# Mutating a nanobody against a pentapeptide repeat protein

The target was a pentapeptide repeat protein from Oscillatoriales: MKANGSKKSFFINLKGADLTNANLAGINLGKADLEHAIFEGANLQDADFSQVRNLRVSQIKQAVNWQSARYHQSLQQELGIANY

The binder began as this nanobody: QVQLVESGGGSVQAGGSLRLSCAASGNVSNIQIIGWFRQAPGKEREGVAALIKNIDLAYYADSVKGRFTVSLDNAKNTVYLQMNSLKPEDTALYYCAATVSGPRGGSSPSGYDEYWGQGTQVTVSA

Co-folded model of the target and the binder:
């Protein structure tokens, strides 16, 4: 059975986006696609990435304050952080 | 609460240009992302271009790269979509949309609310 009853959402494609040194504190990007987005030096303090797509550990660890952001459960396990 | 009003749609021949405007009003200081979506007859709505306001980063769908430019006038809280080299397949209802974070507008699991305009029609004839 396919699960196809999801809510409408604002989708933006941020594949390959250059977010170097961006101040993303408190941002919520919804279900944005972040494949290959560059987070070097970006401030992720309290950001909400719990619904984003294709975000990987290697991207996150290039940022600052990344430990305080929210992530999808599988990504939290990969990052080794508590689920709050 | 945010209100979004689109304008600038119309009919144009292929190869022509149009400039869409989206004026944002209300609680606009909390807008994080603002951009353009379109829906052609019989198709699903797709993202066209968007801005992340605090860093002026623009995104474009592959189908419009090099032809469309999104920009922001912070003083007027107005985002523009300059559409050049228009093709019949660009014919669609174009929507402005924005995301807002914060307590007003609900504390959804995602932590943001979405606001949509009513849309403005763009028709490109061959």
């Amino acid at each position: 059975m396919k699960a196809n009853g999801s809510k409408k959402s604002f989708f933006i494609n941020l594949k390959g986006a250059d977010l170097t040194n961006a101040n993303l504190a408190g941002i919520n990007l919804g279900k944005a696609d972040l494949e290959h987005a560059i987070f070097e030096g970006a401030n992720l303090q309290d950001a909400d990435f719990s619904q984003v797509r294709n975000l990987r550990v290697s991207q996150i660890k290039q940022a600052v304050n990344w430990q305080s952001a929210r992530y999808h459960q599988s990504l939290q396990q990969e990052l080794g952080i508590a689920n709050y | 609460q945010v209100q979004l009003v689109e304008s600038g749609g119309g009919s144009v021949q292929a190869g022509g240009s149009l400039r869409l405007s989206c004026a944002a009003s209300g609680n606009v200081s909390n807008i994080q992302i603002i951009g353009w979506f379109r829906q052609a007859p019989g198709k699903e709505r797709e993202g066209v271009a968007a801005l992340i306001k605090n860093i002026d980063l623009a995104y474009y769908a592959d189908s419009v790269k090099g032809r469309f430019t999104v920009s922001l006038d912070n003083a007027k809280n107005t985002v523009y979509l300059q559409m050049n080299s228009l093709k019949p397949e660009d014919t669609a209802l174009y929507y402005c949309a924005a995301t807002v974070s914060g307590p007003r507008g609900g504390s959804s699991p995602s932590g943001y609310d979405e606001y949509w305009g009513q849309g403005t029609q763009v028709t490109v004839s061959a």

The site lay in the target's loops, where hydrophobic Phe10, Phe11, Ile12 and Leu14 met the nanobody alongside a more polar stretch from Asn23 to Gly30. All structures and binding effects described here came from computation, not experiment.

Numbering is sequential along each chain, and residues below are the nanobody's unless assigned to the target. Each candidate was made from, and compared with, the best design so far, called the reference.

## Glu114→Ser

Glu114 in CDR3 lay against target Ser9 and Phe10, hydrogen bonding to the latter's backbone. Serine reduced predicted binding. The complex could not be modelled reliably, but serine was probably too short to keep that bond.

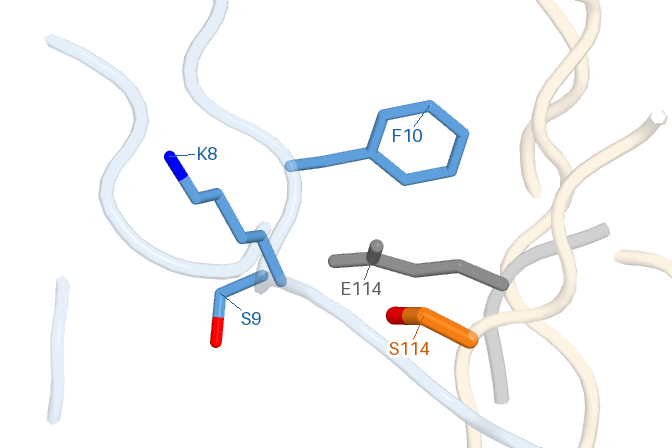
Glu114→Ser beside target Lys8, Ser9 and Phe10, with the old side chain gray, the new one orange and target residues blue. Dashes in these pictures mark polar contacts in a single prediction; the text counts only contacts that most of the models share.

## Tyr112→Phe

Tyr112 in CDR3 rested on target Asn28 and Gly30. Without its hydroxyl, predicted binding was essentially unchanged, and the starting design remained the reference. Phenylalanine kept both contacts, suggesting that the ring supplied them, and the Gly111 backbone gained a hydrogen bond to target Asn28.

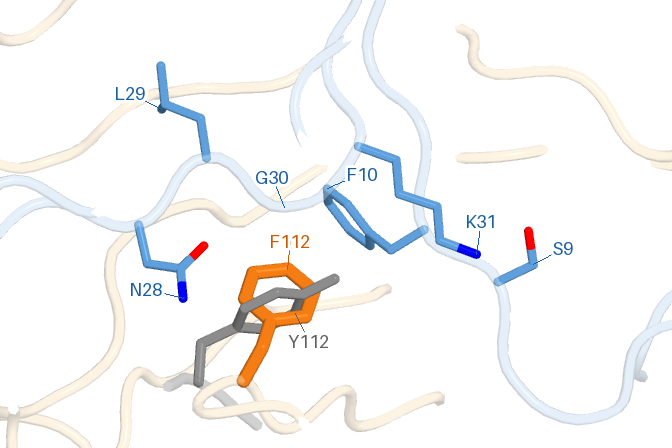
Tyr112→Phe with target Phe10, Asn28 and Gly30.

## Ile52→Leu/Tyr112→Asp

Ile52 in CDR2 touched target Leu14, while Tyr112 covered target Asn28 and Gly30. The pair was predicted to weaken binding and left the binding mode uncertain. Trading a ring for a small charged group was a plausible cause, although neither mutation was tested alone.

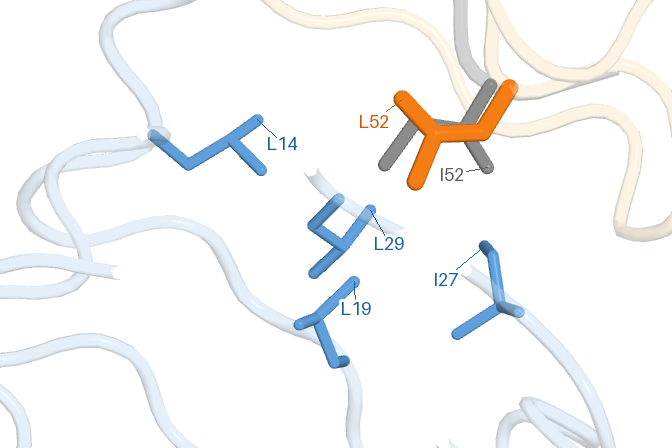
Ile52→Leu among target Leu14, Leu19, Ile27 and Leu29.

## Ala98→Glu

Ala98 in CDR3 only grazed target Phe10. Predicted binding was weaker with glutamate. No dependable structure emerged, but a larger, charged residue may have fitted poorly so near a hydrophobic patch.

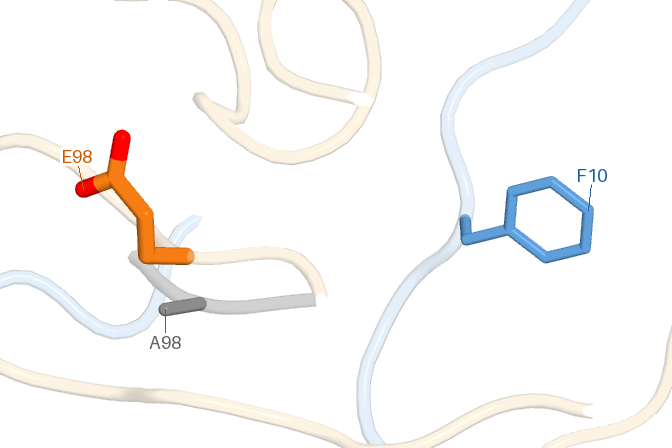
Ala98→Glu near target Phe10.

## Asn54→Lys/Ser110→Thr

Asn54 in CDR2 hydrogen bonded to the backbone of target Asn23, and Ser110 in CDR3 used its own backbone to bond to target Asn28. Together the mutations improved predicted binding, and this candidate became the reference.

Lys54 lay along target Asn23 and Ala25, and Thr110 met target Gln51. Arg104 in CDR3 gained a salt bridge to target Asp48 and a hydrogen bond to target Ser50, though it also approached the like charge of target Arg70. Gln32 lost its bond to the target Gly26 backbone. The broader interface probably outweighed these costs, but neither mutation could be credited separately.

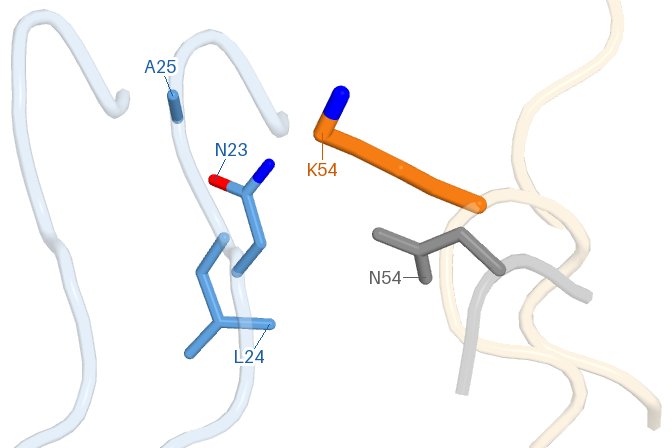
Asn54→Lys beside target Asn23, Leu24 and Ala25.

## Tyr112→Phe in the Lys54/Thr110 background

Tyr112 still sat against target Asn28 and Gly30. This time phenylalanine reduced predicted binding. The ring contacts survived, but Arg104 lost its links to target Asp48 and Ser50. The hydroxyl may have helped hold CDR3 in an arrangement that the starting design lacked.

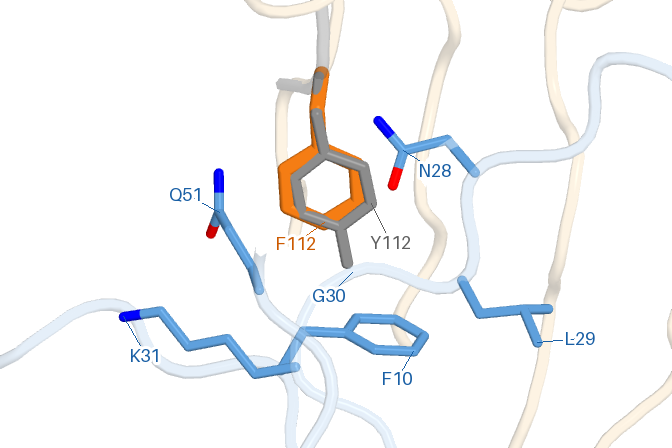
Tyr112→Phe with target Asn28, Gly30 and Gln51.

## Gln32→Asn

Gln32 in CDR1 contacted target Ile27 and Asn28, hydrogen bonding to the latter's backbone. Shortening it weakened predicted binding. Asparagine kept the bond but not the packing, and contacts elsewhere with target Phe11, Ile12 and Ser50 were lost. Keeping the bond with less reach perhaps shifted the nanobody.

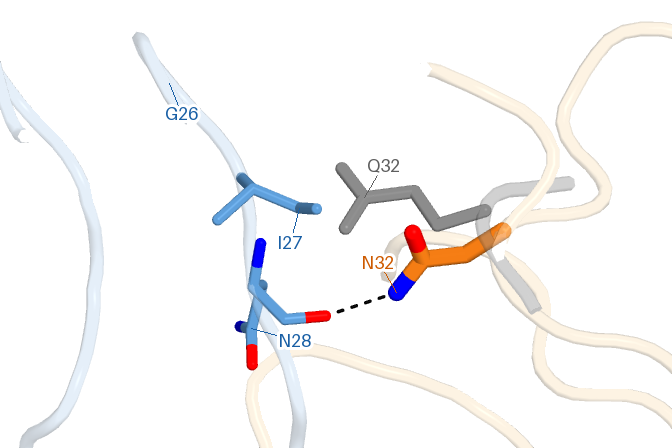
Gln32→Asn beside target Gly26, Ile27 and Asn28.

## Tyr112→Asn

This mutation removed the ring lying over target Asn28 and Gly30. Predicted binding was reduced. Asn112 found no lasting contact and Arg104 again lost its partners, consistent with tyrosine both covering the target and supporting CDR3.

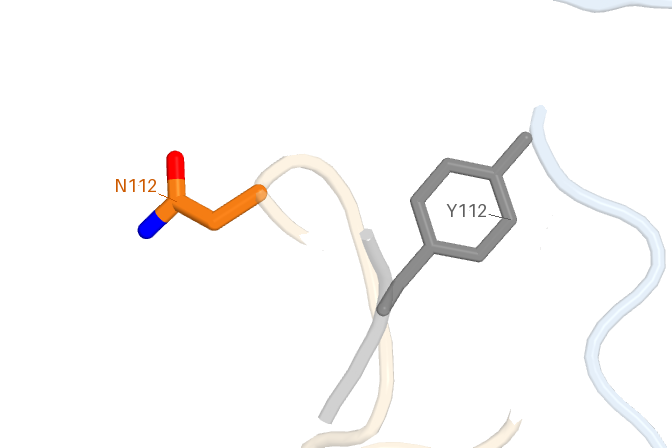
Tyr112→Asn, with the old binder superimposed on the new pose and no target residue near enough to draw.

## Thr99→Glu

Thr99 in CDR3 leaned on target Phe10. With glutamate, predicted binding was far weaker, and the nanobody could not be placed with confidence. Burying a carboxylate against a phenyl ring was the likely penalty.

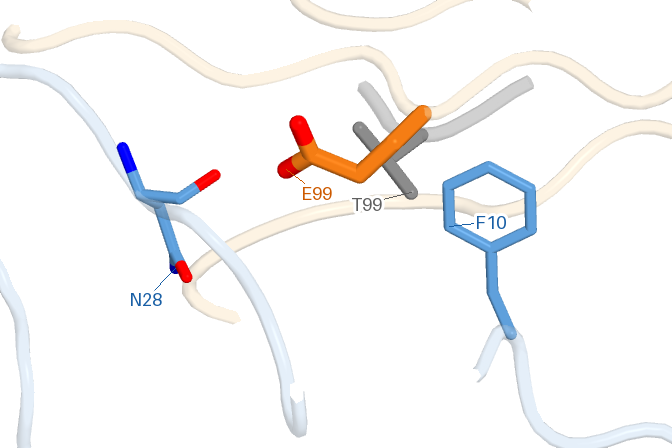
Thr99→Glu with target Phe10 and Asn28.

## Gln32→Arg

Gln32 fitted against target Ile27 and bonded to the backbone of target Asn28. Arginine greatly reduced predicted binding and gave no trustworthy complex. Together with the asparagine result, this suggested a position suited to a neutral amide of glutamine's length.

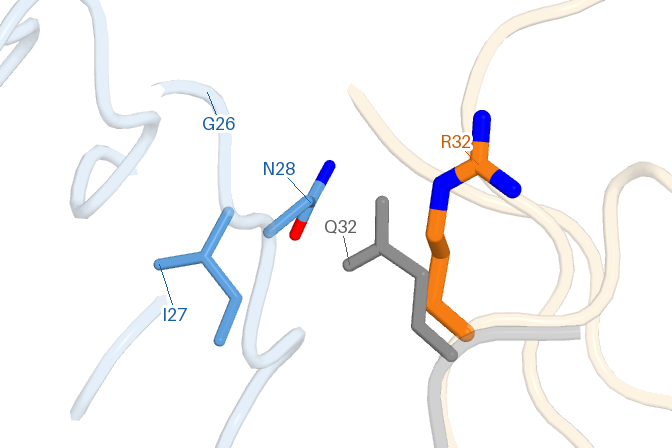
Gln32→Arg beside target Gly26, Ile27 and Asn28.

## Gly111→Gln

Gly111 in CDR3 brushed target Asn28. Adding a side chain was predicted to weaken binding. Glutamine made no persistent contact, and Arg104 lost its hold on target Asp48, Ser50 and Arg70. The loop may have needed glycine's small size or backbone freedom.

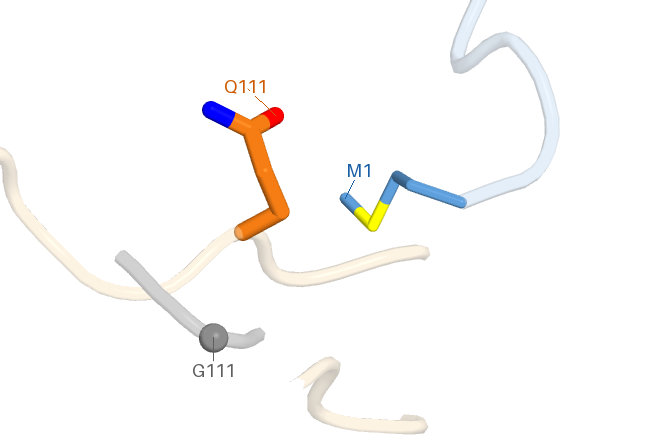
Gly111→Gln with target Met1.

## Lys54→Phe

Lys54 ran along target Asn23 and Ala25. Phenylalanine gave weaker predicted binding. The ring never settled on the target, and Ala50, Tyr59 and Trp116 lost contacts with target Ile12, Leu14 and Ser9, respectively. A flexible chain apparently suited this partly polar surface better than a rigid ring.

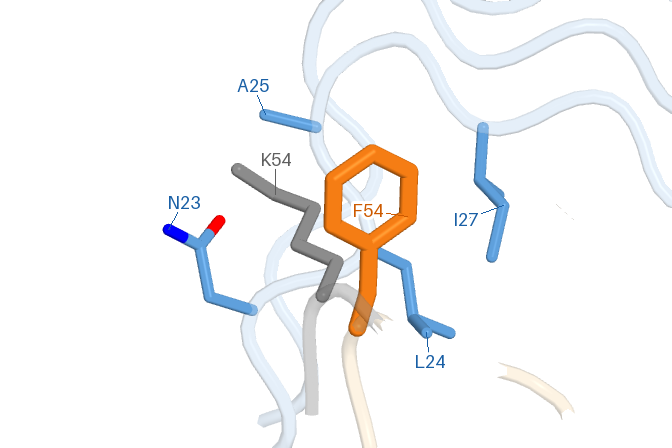
Lys54→Phe near target Asn23, Leu24, Ala25 and Ile27.

## Ala97→Arg/Thr110→Leu

In CDR3, Ala97 touched target Phe10 and Thr110 touched target Gln51. Predicted binding was sharply reduced, with no reliable geometry to inspect. Arginine crowding target Phe10 seemed the likelier cause, but leucine could have contributed.

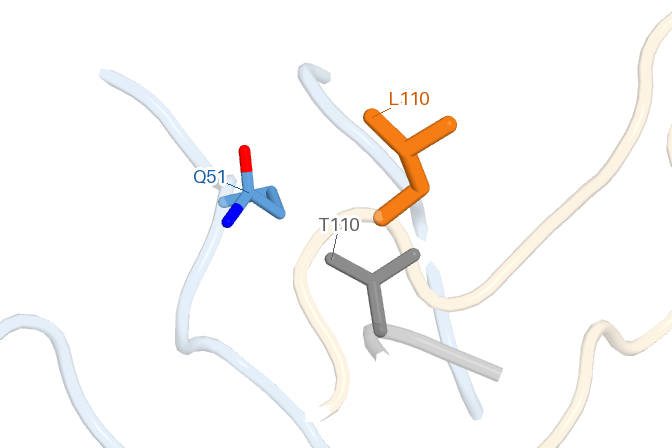
Thr110→Leu beside target Gln51.

## Ile33→Val

Ile33 in CDR1 nestled among target Phe10, Ile12 and Leu29. Trimming it by a carbon reduced predicted binding. Valine reached only target Ile12, Ala97 parted from target Phe10, and Arg104 lost its salt bridge and hydrogen bond. Underfilling the hydrophobic cluster probably loosened the wider interface.

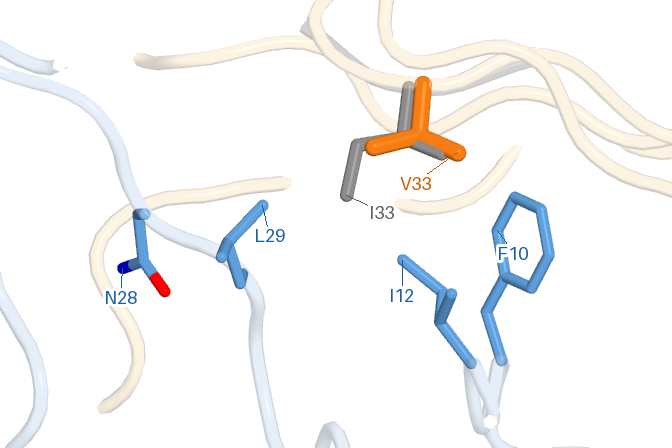
Ile33→Val among target Phe10, Ile12, Asn28 and Leu29.

## Arg104→Val/Thr110→Lys

Arg104 engaged target Asp48, Ser50 and Arg70, while Thr110 met target Gln51. Replacing both weakened predicted binding. Val104 had no stable partner, Lys110 merely skimmed target Lys8, Asn28 and Gln51, and Glu114 and Trp116 came away from target Ser9. The lost salt bridge plausibly mattered, though its effect was not isolated.

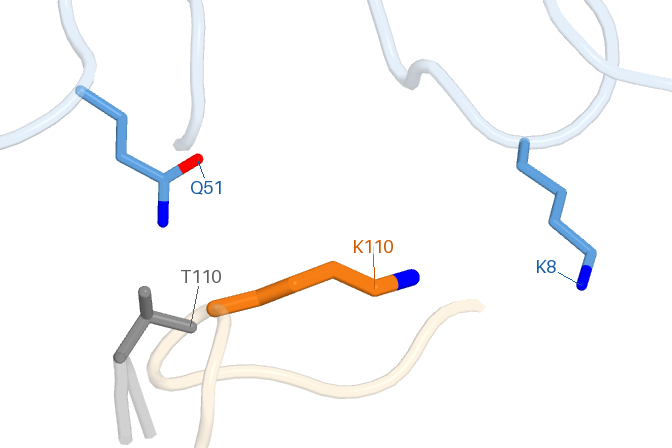
Thr110→Lys with target Lys8 and Gln51.

## Thr99→Val

Thr99, against target Phe10, had its hydroxyl exchanged for a methyl group. Predicted binding was stronger, making this candidate the reference. Valine kept the contact, and Tyr112 now also reached target Gln51. Given the glutamate result, the position appeared to favor a compact, nonpolar side chain.

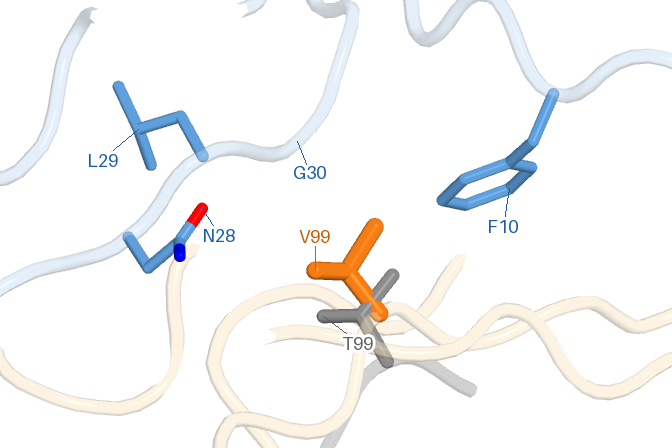
Thr99→Val with target Phe10, Asn28, Leu29 and Gly30.

## Gln32→Asn in the Val99 background

Gln32 now lay against target Asn28 and still bonded to its backbone. Asparagine again reduced predicted binding. It kept the bond and touched target Ile27, while Lys54 traded contact with target Leu24 for a hydrogen bond to the target Ala25 backbone. These exchanges did not clearly explain the result.

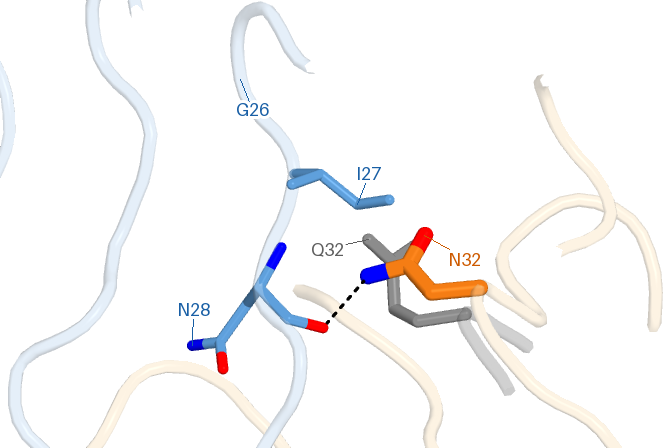
Gln32→Asn with target Gly26, Ile27 and Asn28.

## Leu57→Lys

Leu57 in CDR2 made only glancing contact with target Asp18 and Leu19. Lysine was predicted to strengthen binding greatly and was carried forward.

Lys57 itself only brushed target Asp18, but Tyr59 gained a hydrogen bond to that residue's backbone, and the backbone of framework Gly47 bonded to target Asn13. Ile33 exchanged target Leu29 for target Leu14, while Arg45 and Ala50 lost contact with target Lys8 and Ile12, respectively. Attraction between lysine and aspartate may have reseated the nanobody, although no salt bridge appeared.

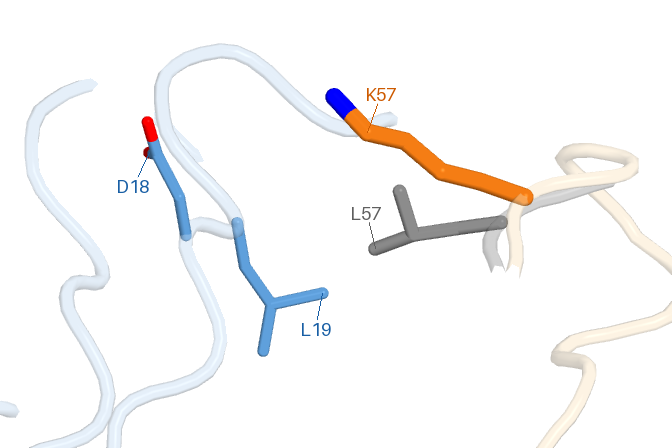
Leu57→Lys beside target Asp18 and Leu19.

## Asn54→Lys/Leu57→Lys/Thr99→Val/Ser110→Thr

The best design overall combined these mutations: QVQLVESGGGSVQAGGSLRLSCAASGNVSNIQIIGWFRQAPGKEREGVAALIKKIDKAYYADSVKGRFTVSLDNAKNTVYLQMNSLKPEDTALYYCAAVVSGPRGGSSPTGYDEYWGQGTQVTVSA

Its predicted binding was far stronger than the starting design's, and its interface was modelled with confidence.

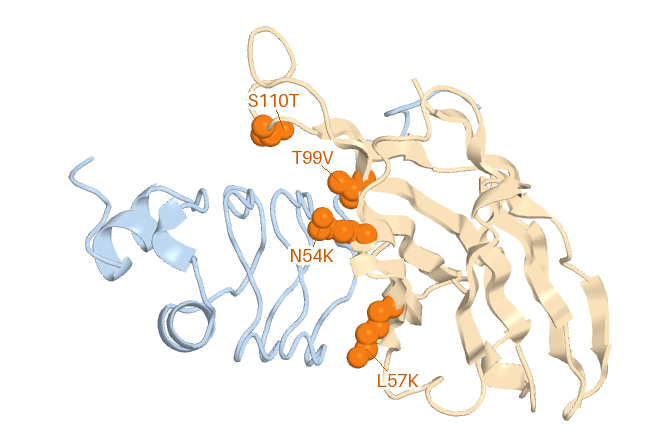
The final complex, with the target pale blue, the binder pale orange and side chains that differ from the start as orange spheres.

## What this target wants from a binder

The predictions favored close hydrophobic cover of target Phe10, Phe11, Ile12 and Leu14, supplied in the final design by Ile33, Phe37, Ile52, Ala97 and Trp116. Position 33 did better with isoleucine's full length, and position 99 with nonpolar valine, which ended up against target Gly30.

Around that patch they favored well-placed polar groups. Gln32 and the backbones of Thr110 and Gly111 hydrogen bonded to target Asn28, with the Tyr112 ring alongside. Flexible Lys54 followed target Asn23 to Ala25, and Tyr59 bonded to the backbone of target Asp18. Positive charge suited the target's acidic spots, with Lys57 near target Asp18 and Arg104 paired with target Asp48.

The predictions disfavored candidates with long, charged residues at positions 97 to 99, near target Phe10. They also argued against resizing Gln32, putting a ring at position 54, enlarging Gly111, or replacing Tyr112 once Arg104 was engaged. Shortening Glu114 was unfavorable in the starting design, although that residue was not among the final contacts.